# Refining a nanobody against PTS glucose transporter subunit IIA

The nanobody covers a mostly nonpolar helix face on PTS glucose transporter subunit IIA from Verrucomicrobiota, along with a neighbouring loop, a histidine- and arginine-bearing patch, and both chain ends. The structures and binding effects described here are computed predictions, not measurements.

Target: MVEEDMLVSDLLSPEQIKLELTSTTRLEAIYEVALLLEHHPCVVELQSFYQAVVARERLQSTYVGEGVAFPHARTDFVKDMVIAVGRSSQGIYFGDAERKVSLIFLLGTPKRLTSHYLALVGGLARLVKDTTVRTQLIQAPTAERFIAVLEEAEKRI

Starting nanobody: EVQLVESGGGLVQPGGSLRLSCAASGRTSDVVLNGWFRQAPGQEREFVALILVNGLFTDYSDSAKGRFTISRDNAKNTVYLQMNSLKPEDTGVYFCAAITAGRYLRTYWGQGTQVTVSS

Co-folded model of the target and the binder:
Amino acid sequence: MVEEDMLVSDLLSPEQIKLELTSTTRLEAIYEVALLLEHHPCVVELQSFYQAVVARERLQSTYVGEGVAFPHARTDFVKDMVIAVGRSSQGIYFGDAERKVSLIFLLGTPKRLTSHYLALVGGLARLVKDTTVRTQLIQAPTAERFIAVLEEAEKRI
Amino acid sequence: EVQLVESGGGLVQPGGSLRLSCAASGRTSDVVLNGWFRQAPGQEREFVALILVNGLFTDYSDSAKGRFTISRDNAKNTVYLQMNSLKPEDTGVYFCAAITAGRYLRTYWGQGTQVTVSS
């Protein structure tokens, strides 16, 4: 049984964050965020990864409440855990009219890393449950500050 | 600490249904996520389903999609796995998992409940 001490902030660098998405639809927004990973060394094939994420999103919306969504795929089109983040001030609907999203956390997980997948989802859920943290993420003026908010929140626990 | 106790396993014919339960006790307020895993003899434990404690986000393995439903009763601190259209390939020991997000992310496991799908 492996205890995982994985931090979301350790998986992010500023080029993996876009603070103002220009897309207005769910699938376009997911693609805009996926493009942040185009040159990421752990992404084997971006278009295939994106299609896996779309396939998952079409089965069931990945809206997790409070203006946040976790579009994702468990796929070997990534070699290791990856995250990209998009923020939208105008909001993007993730399904029905009441699921307007301001923060998209796009996740990629190789199929072999199931426990890491659980830890990643659990860690993100903890972070975005906190209204203060969500507000600070929405208001962060730079990608570096965005990452710092996550890092500080993870370390306070 | 979180303690997990599974129940509801048993012998069922192909095509049948079972509902597994996982009762949690201890410091359950720190739990952020629950999951179900299964393990057949000689194989690695494999992911079946997960649910966030707010109930809004669930995910399933490819083999579980469309047949299994994970749910949670917060008042009882109990997680369920409704398994429909069972196949012999679903045979195994089913483990409940709880992930706490305290100072460290930690996974707690139950002792498991046997599910056998056989004619």
């Amino acid at each position: 049984m492996v205890e995982e001490d994985m931090l979301v902030s350790d998986l992010l660098s500023p080029e993996q964050i876009k603070l103002e998405l220009t897309s207005t639809t769910r699938l376009e927004a997911i693609y805009e965020v996926a493009l942040l990973l185009e040159h990421h060394p752990c992404v084997v094939e971006l278009q295939s990864f994106y299609q896996a994420v779309v396939a998952r999103e079409r089965l069931q919306s990945t809206y997790v409440g409070e203006g946040v969504a976790f579009p994702h795929a468990r796929t070997d089109f990534v070699k290791d855990m990856v995250i990209a983040v998009g923020r939208s001030s105008q909001g993007i609907y993730f399904g029905d009219a009441e699921r307007k999203v301001s923060l998209i956390f796009l996740l990629g997980t190789p199929k072999r890393l199931t426990s890491h997948y659980l830890a990643l989802v659990g860690g993100l859920a903890r972070l975005v449950k906190d209204t203060t943290v969500r507000t600070q993420l929405i208001q962060a003026p730079t990608a570096e500050r965005f990452i710092a908010v996550l890092e500080e929140a993870e370390k306070r626990i | 600490e979180v303690q997990l106790v599974e129940s509801g396993g048993g012998l069922v014919q192909p095509g049948g249904s079972l509902r597994l339960s996982c009762a949690a006790s201890g410091r359950t307020s720190d739990v952020v996520l629950n999951g179900w895993f299964r393990q057949a003899p000689g194989q690695e434990r494999e992911f079946v389903a997960l649910i966030l404690v707010n109930g809004l986000f669930t995910d399933y393995s490819d083999s579980a999609k469309g047949r299994f439903t994970i749910s949670r009763d917060n008042a009882k601190n109990t997680v369920y796995l409704q398994m429909n259209s069972l196949k012999p390939e679903d045979t195994g020991v089913y483990f409940c998992a709880a992930i706490t997000a305290g100072r460290y992310l930690r996974t707690y496991w139950g002792q498991g409940t046997q599910v056998t799908v056989s004619s």

Numbering is sequential along each chain rather than following an antibody scheme. Every substitution is in the nanobody, and each candidate is compared with the current lead, initially the starting design.

## Candidate 1: V53F/I99V

With V53F in CDR2 and I99V in CDR3, predicted affinity rises. V53 had no steady partner, whereas the larger F53 reaches target V128 and the long side chain of K129. V99 keeps target L118 and adds G122. The pose shifts, and the CDR1 backbone at S29 and V31 gains hydrogen bonds to target K129. Better coverage of the helix may explain the gain, though neither substitution is tested alone. The pair becomes the current lead.

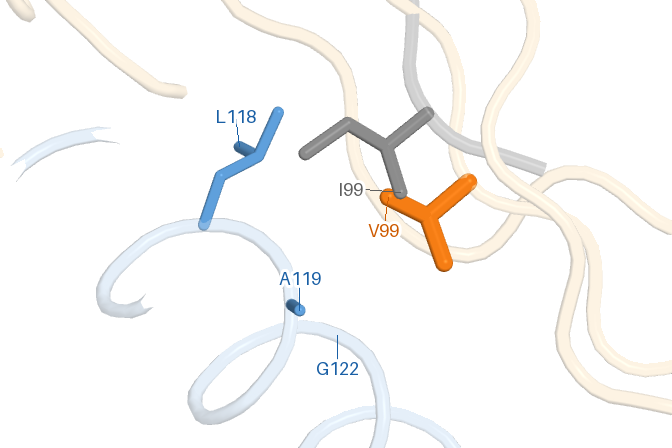
I99V near target L118, A119 and G122, with the old side chain gray, the new one orange and target residues blue. Dashes in these pictures mark polar contacts in a single prediction; some don't hold up in repeat predictions, and the text doesn't count them.

## Candidate 2: F57Y/L105F

Combining F57Y in CDR2 with L105F in CDR3 is expected to reduce affinity. Y57 retains the packing on target T62, V64 and H72 and adds hydrogen bonds to H72 and Y117. F105 spreads from target G123 to D5 and R126, while nanobody L50 loses target V121. The new bonds may not repay the cost of stripping water from a hydroxyl, but either substitution could be responsible.

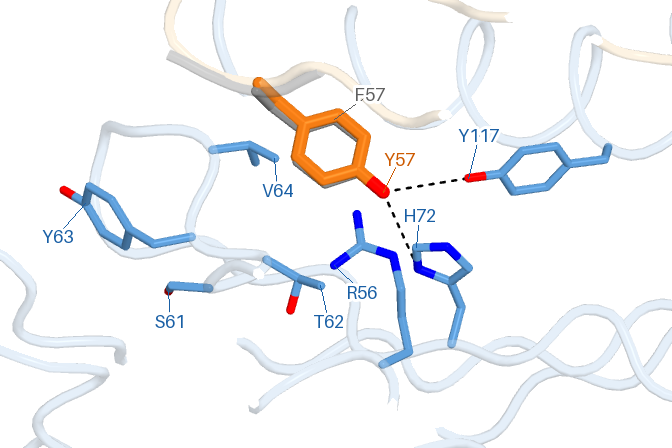
F57Y beside target T62, V64, H72 and Y117.

## Candidate 3: F57Y/T58S

For F57Y/T58S, both in CDR2, the predicted effect is negative. Y57 now hydrogen-bonds to target R56, H72 and Y117, but position 58 loses its backbone hydrogen bond to R56, and framework F37 leaves target T114. Both tyrosine candidates fall behind, suggesting that phenylalanine suits this site better, although F57Y is never isolated.

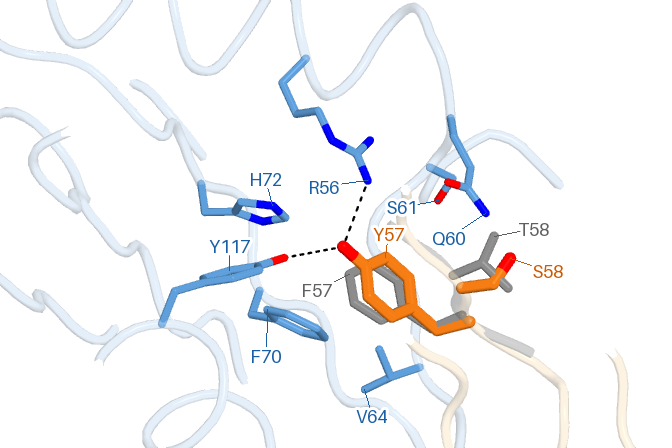
F57Y and T58S near target R56, Q60, H72 and Y117.

## Candidate 4: L105N

L105N, in CDR3, leaves predicted affinity about the same. Leucine lay against target G123; asparagine instead hydrogen-bonds to the backbone of target A119. Nearby CDR3 residues gain contacts while others are lost, so the changes may cancel. The current lead stays.

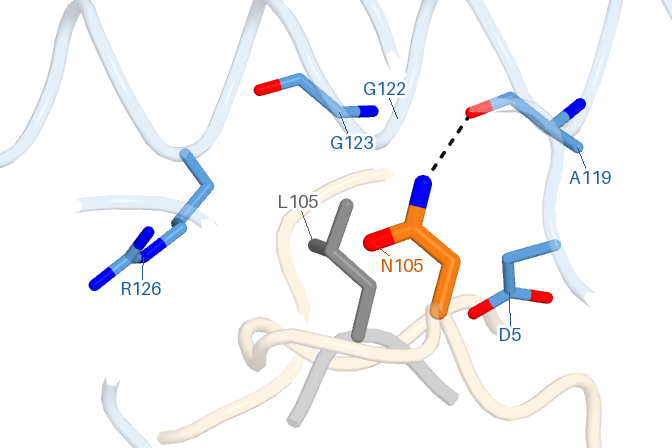
L105N near target A119, G122 and G123.

## Candidate 5: S29F/R106K

Pairing S29F in CDR1 with R106K in CDR3 has a neutral predicted effect. Position 29 binds target K129 through its backbone, which phenylalanine can do as well as serine. Lysine at 106, like arginine, only grazes the target's N-terminal segment. Neither is kept.

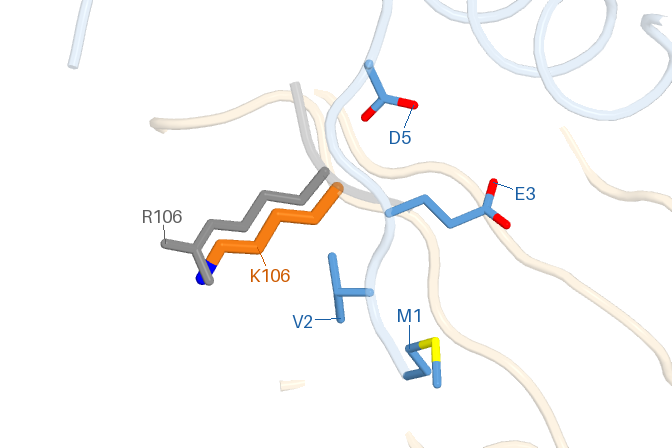
R106K near target V2, E3 and D5.

## Candidate 6: F57H/D59Y

Predicted affinity falls sharply with F57H/D59Y in CDR2. F57 had packed against target T62, V64 and H72, while D59 formed a salt bridge with target R56 and hydrogen bonds to H72 and Y117. The candidate has no reliable modelled pose, so its contacts are unknown. Losing both a nonpolar ring and a compact negative charge is a plausible cause.

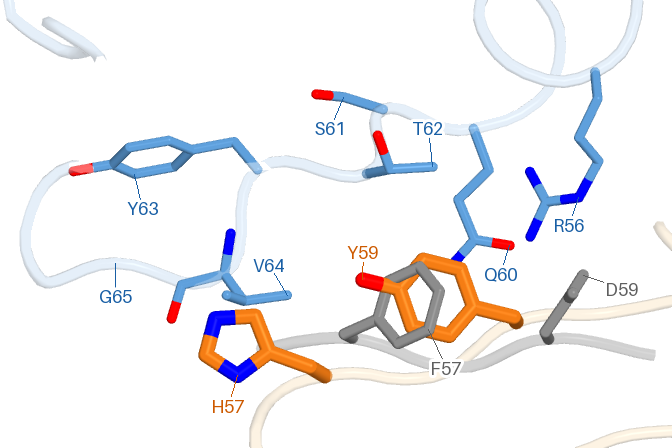
D59Y and F57H near target R56, T62 and V64.

## Candidate 7: L33V

The CDR1 substitution L33V is expected to enhance affinity. Leucine touched target L118, V121 and G122; valine keeps L118 and G122, and nanobody V32 loses target K129. The contacts alone do not explain the gain, though a shorter side chain may sit more comfortably against the helix. L33V joins the current lead.

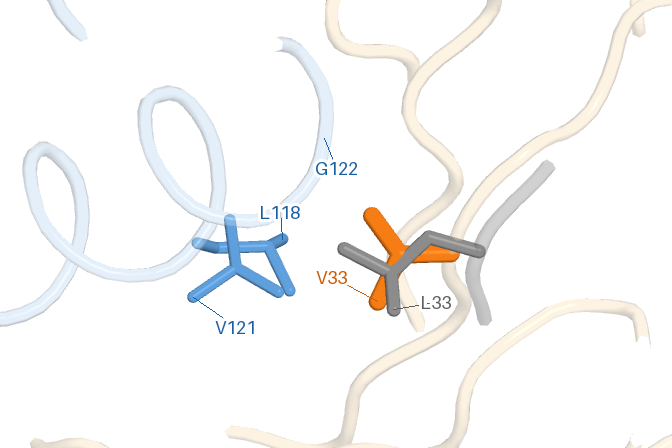
L33V beside target L118, V121 and G122.

## Candidate 8: V31T

With V31T in CDR1, predicted affinity holds steady. Threonine resembles valine in shape, and the hydrogen bond to target K129 persists because it comes from the backbone. The substitution is not carried forward.

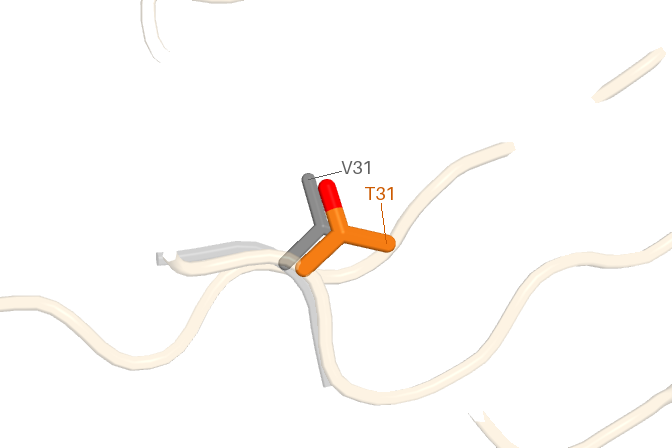
V31T, with no target residue near enough to be drawn.

## Candidate 9: V32Q/D59E

V32Q in CDR1 together with D59E in CDR2 is expected to hurt considerably. Q32 keeps target G122 but trades A125 for K129 and a hydrogen bond to the R126 backbone. E59 preserves the salt bridge with target R56 and the hydrogen bond to H72, but loses the one to Y117. A larger, polar residue may fit the helix poorly, or the longer acid may strain the polar network; this pair cannot tell us which.

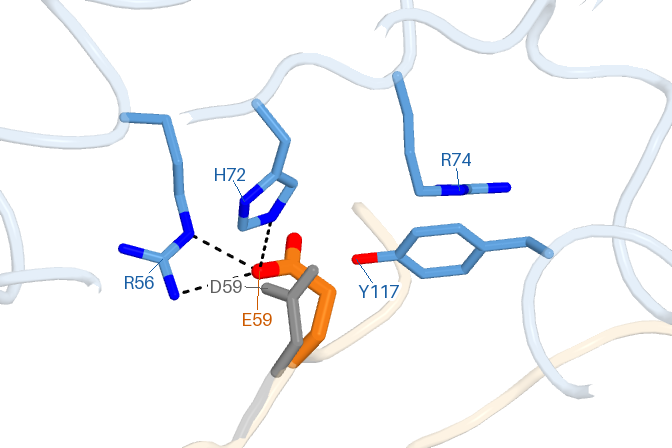
D59E among target R56, H72, R74 and Y117.

## Candidate 10: R106Y

Little changes in predicted affinity with R106Y in CDR3. Arginine had no lasting contact, and tyrosine merely brushes target V2 and D5. Nanobody T107 gains a hydrogen bond to target D5 without evident benefit, and the current lead stands.

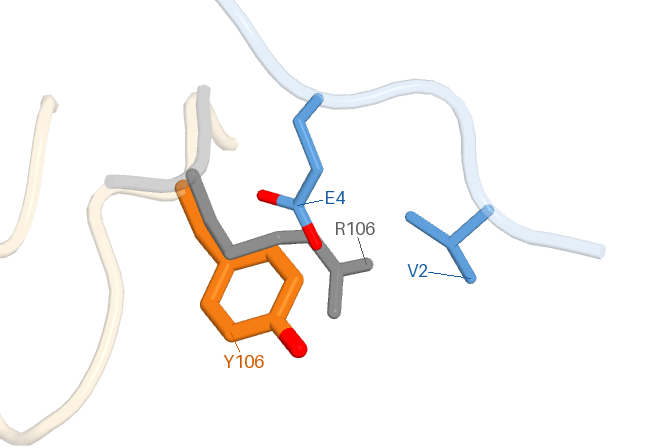
R106Y near target V2 and E4.

## Candidate 11: L50P/L52F

Predicted affinity decreases with L50P/L52F in CDR2. L50 rested on target Y117, L118 and V121, a patch that proline hardly reaches. F52 keeps target V64 and A125 and picks up V121. That apparently cannot offset the lost leucine, and proline may also disturb the nanobody's backbone.

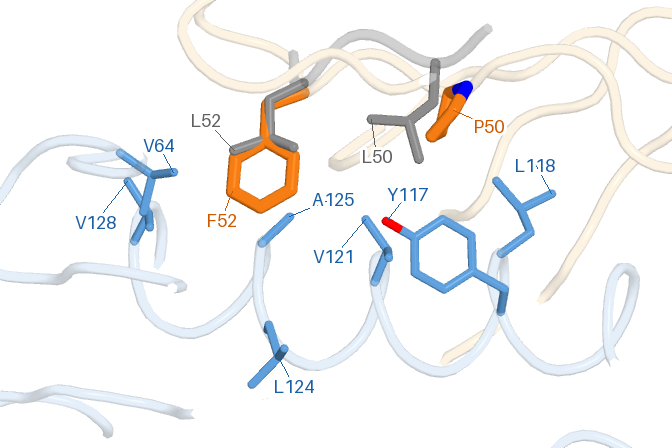
L52F and L50P facing target V64, Y117, L118, V121 and A125.

## Candidate 12: F53W/Y104G

F53W in CDR2 plus Y104G in CDR3 makes no clear difference to predicted affinity. Tryptophan stays on target K129 but gives up V128. Glycine largely abandons tyrosine's packing on target R156 and I157, while nanobody D59 gains a salt bridge with target R74. Either both changes are tolerated or they offset each other; neither is retained.

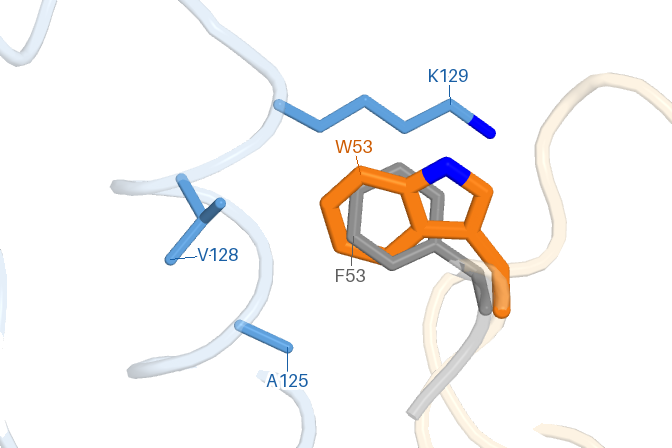
F53W beside target A125, V128 and K129.

## Candidate 13: G35P/L105F

The predicted effect of G35P in CDR1 with L105F in CDR3 is strongly negative. P35 presses on target L118, which glycine scarcely touched, and F105 moves from target G123 to E4 and A119. Meanwhile nanobody V33 loses target L118 and G122. Proline may distort the strand supporting V33, but L105F, present in another weaker candidate, may share the blame.

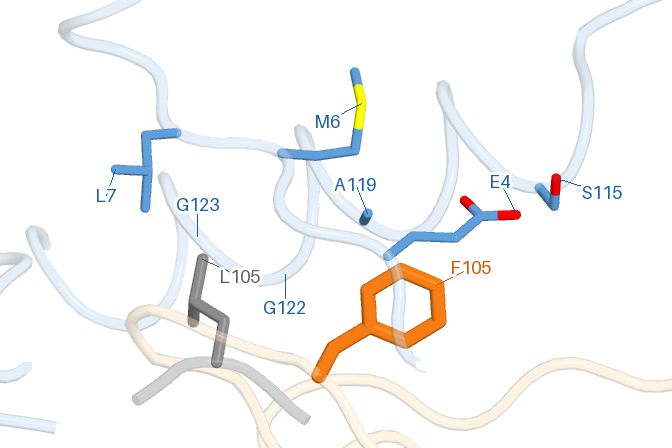
L105F near target E4, A119 and G123.

## Candidate 14: F53R/T58V

With F53R/T58V in CDR2, predicted affinity falls steeply. Arginine replaces the ring's packing on target V128 and K129 with a positive charge close to that same lysine. Nanobody S29 and V31 also lose their hydrogen bonds to it. V58 keeps the backbone bond to target R56, so repulsion and lost packing at position 53 are the likelier, though unproven, cause.

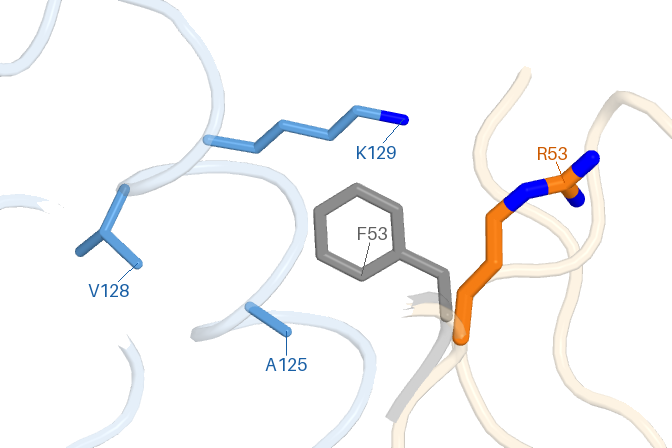
F53R near target A125, V128 and K129.

## Candidate 15: Y104I/L105M

Predicted affinity is essentially unchanged by Y104I/L105M in CDR3. I104 keeps target R156 but loses I157, and flexible M105 adds target G122 to G123. Further contacts with the target's N-terminus bring no clear advantage, so the current lead remains.

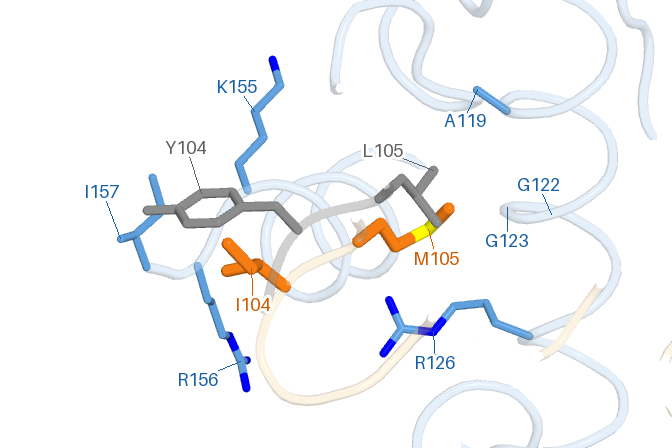
L105M and Y104I near target G122, G123, R156 and I157.

## Candidate 16: T100D/Y104P

With T100D/Y104P in CDR3, predicted affinity increases. Position 100 has no steady partner before or after. P104 meets target E3, whereas tyrosine lay on R156 and I157. The backbones of nanobody G102 and R45 gain hydrogen bonds to target R126 and T114, respectively, although R103 approaches the like-charged R126 and V31 loses its bond to target K129. Proline may stabilize a better loop shape, or aspartate may complement the nearby positive charges. Both are kept.

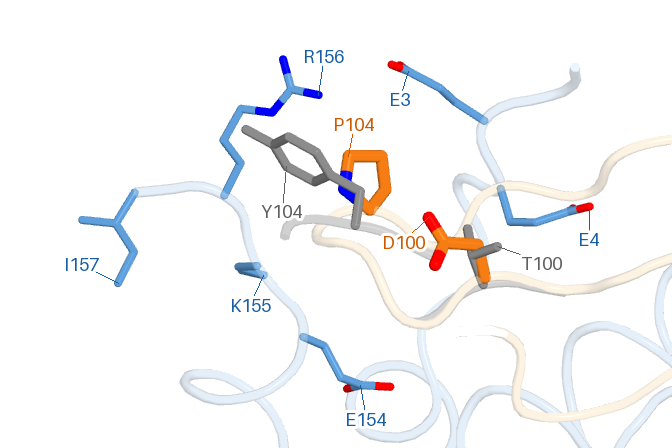
Y104P and T100D near target E3, E4, R156 and I157.

## The resulting design

The best design overall carries L33V/V53F/I99V/T100D/Y104P. Its modelled interface is confident, and its predicted affinity is far above the starting design's.

Final nanobody: EVQLVESGGGLVQPGGSLRLSCAASGRTSDVVVNGWFRQAPGQEREFVALILFNGLFTDYSDSAKGRFTISRDNAKNTVYLQMNSLKPEDTGVYFCAAVDAGRPLRTYWGQGTQVTVSS

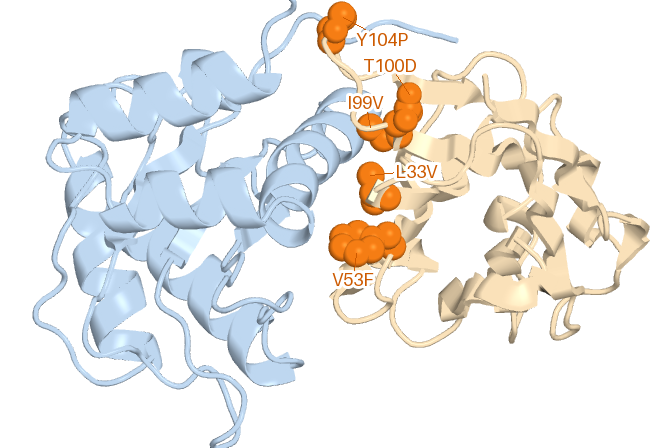
The final complex, with the target pale blue, the nanobody pale orange and side chains that differ from the start as orange spheres.

## What this target wants

The predictions favor close nonpolar packing along the target helix from T114 to K129. Nanobody V32, V33 and V99 offer compact side chains, supported by L50, L52 and framework F37 and F47. At the helix end, an aromatic residue at nanobody position 53 suits target V128 and K129. Beside the helix, the preferred arrangement is nanobody F57 on target T62, V64 and H72, with D59 engaging target R56, H72 and Y117.

Nanobody positions 29, 31 and 106 appear permissive. Position 104 tolerates varied residues, with proline favored alongside D100, and 105 accepts leucine, asparagine or methionine.

The predictions disfavor a positive charge at nanobody position 53, proline at 35 or 50, glutamine at 32, phenylalanine at 105, and replacing F57 or D59. Each of these warnings comes from paired substitutions, so individual blame is uncertain. Throughout, extra contacts alone are a poor guide to predicted affinity.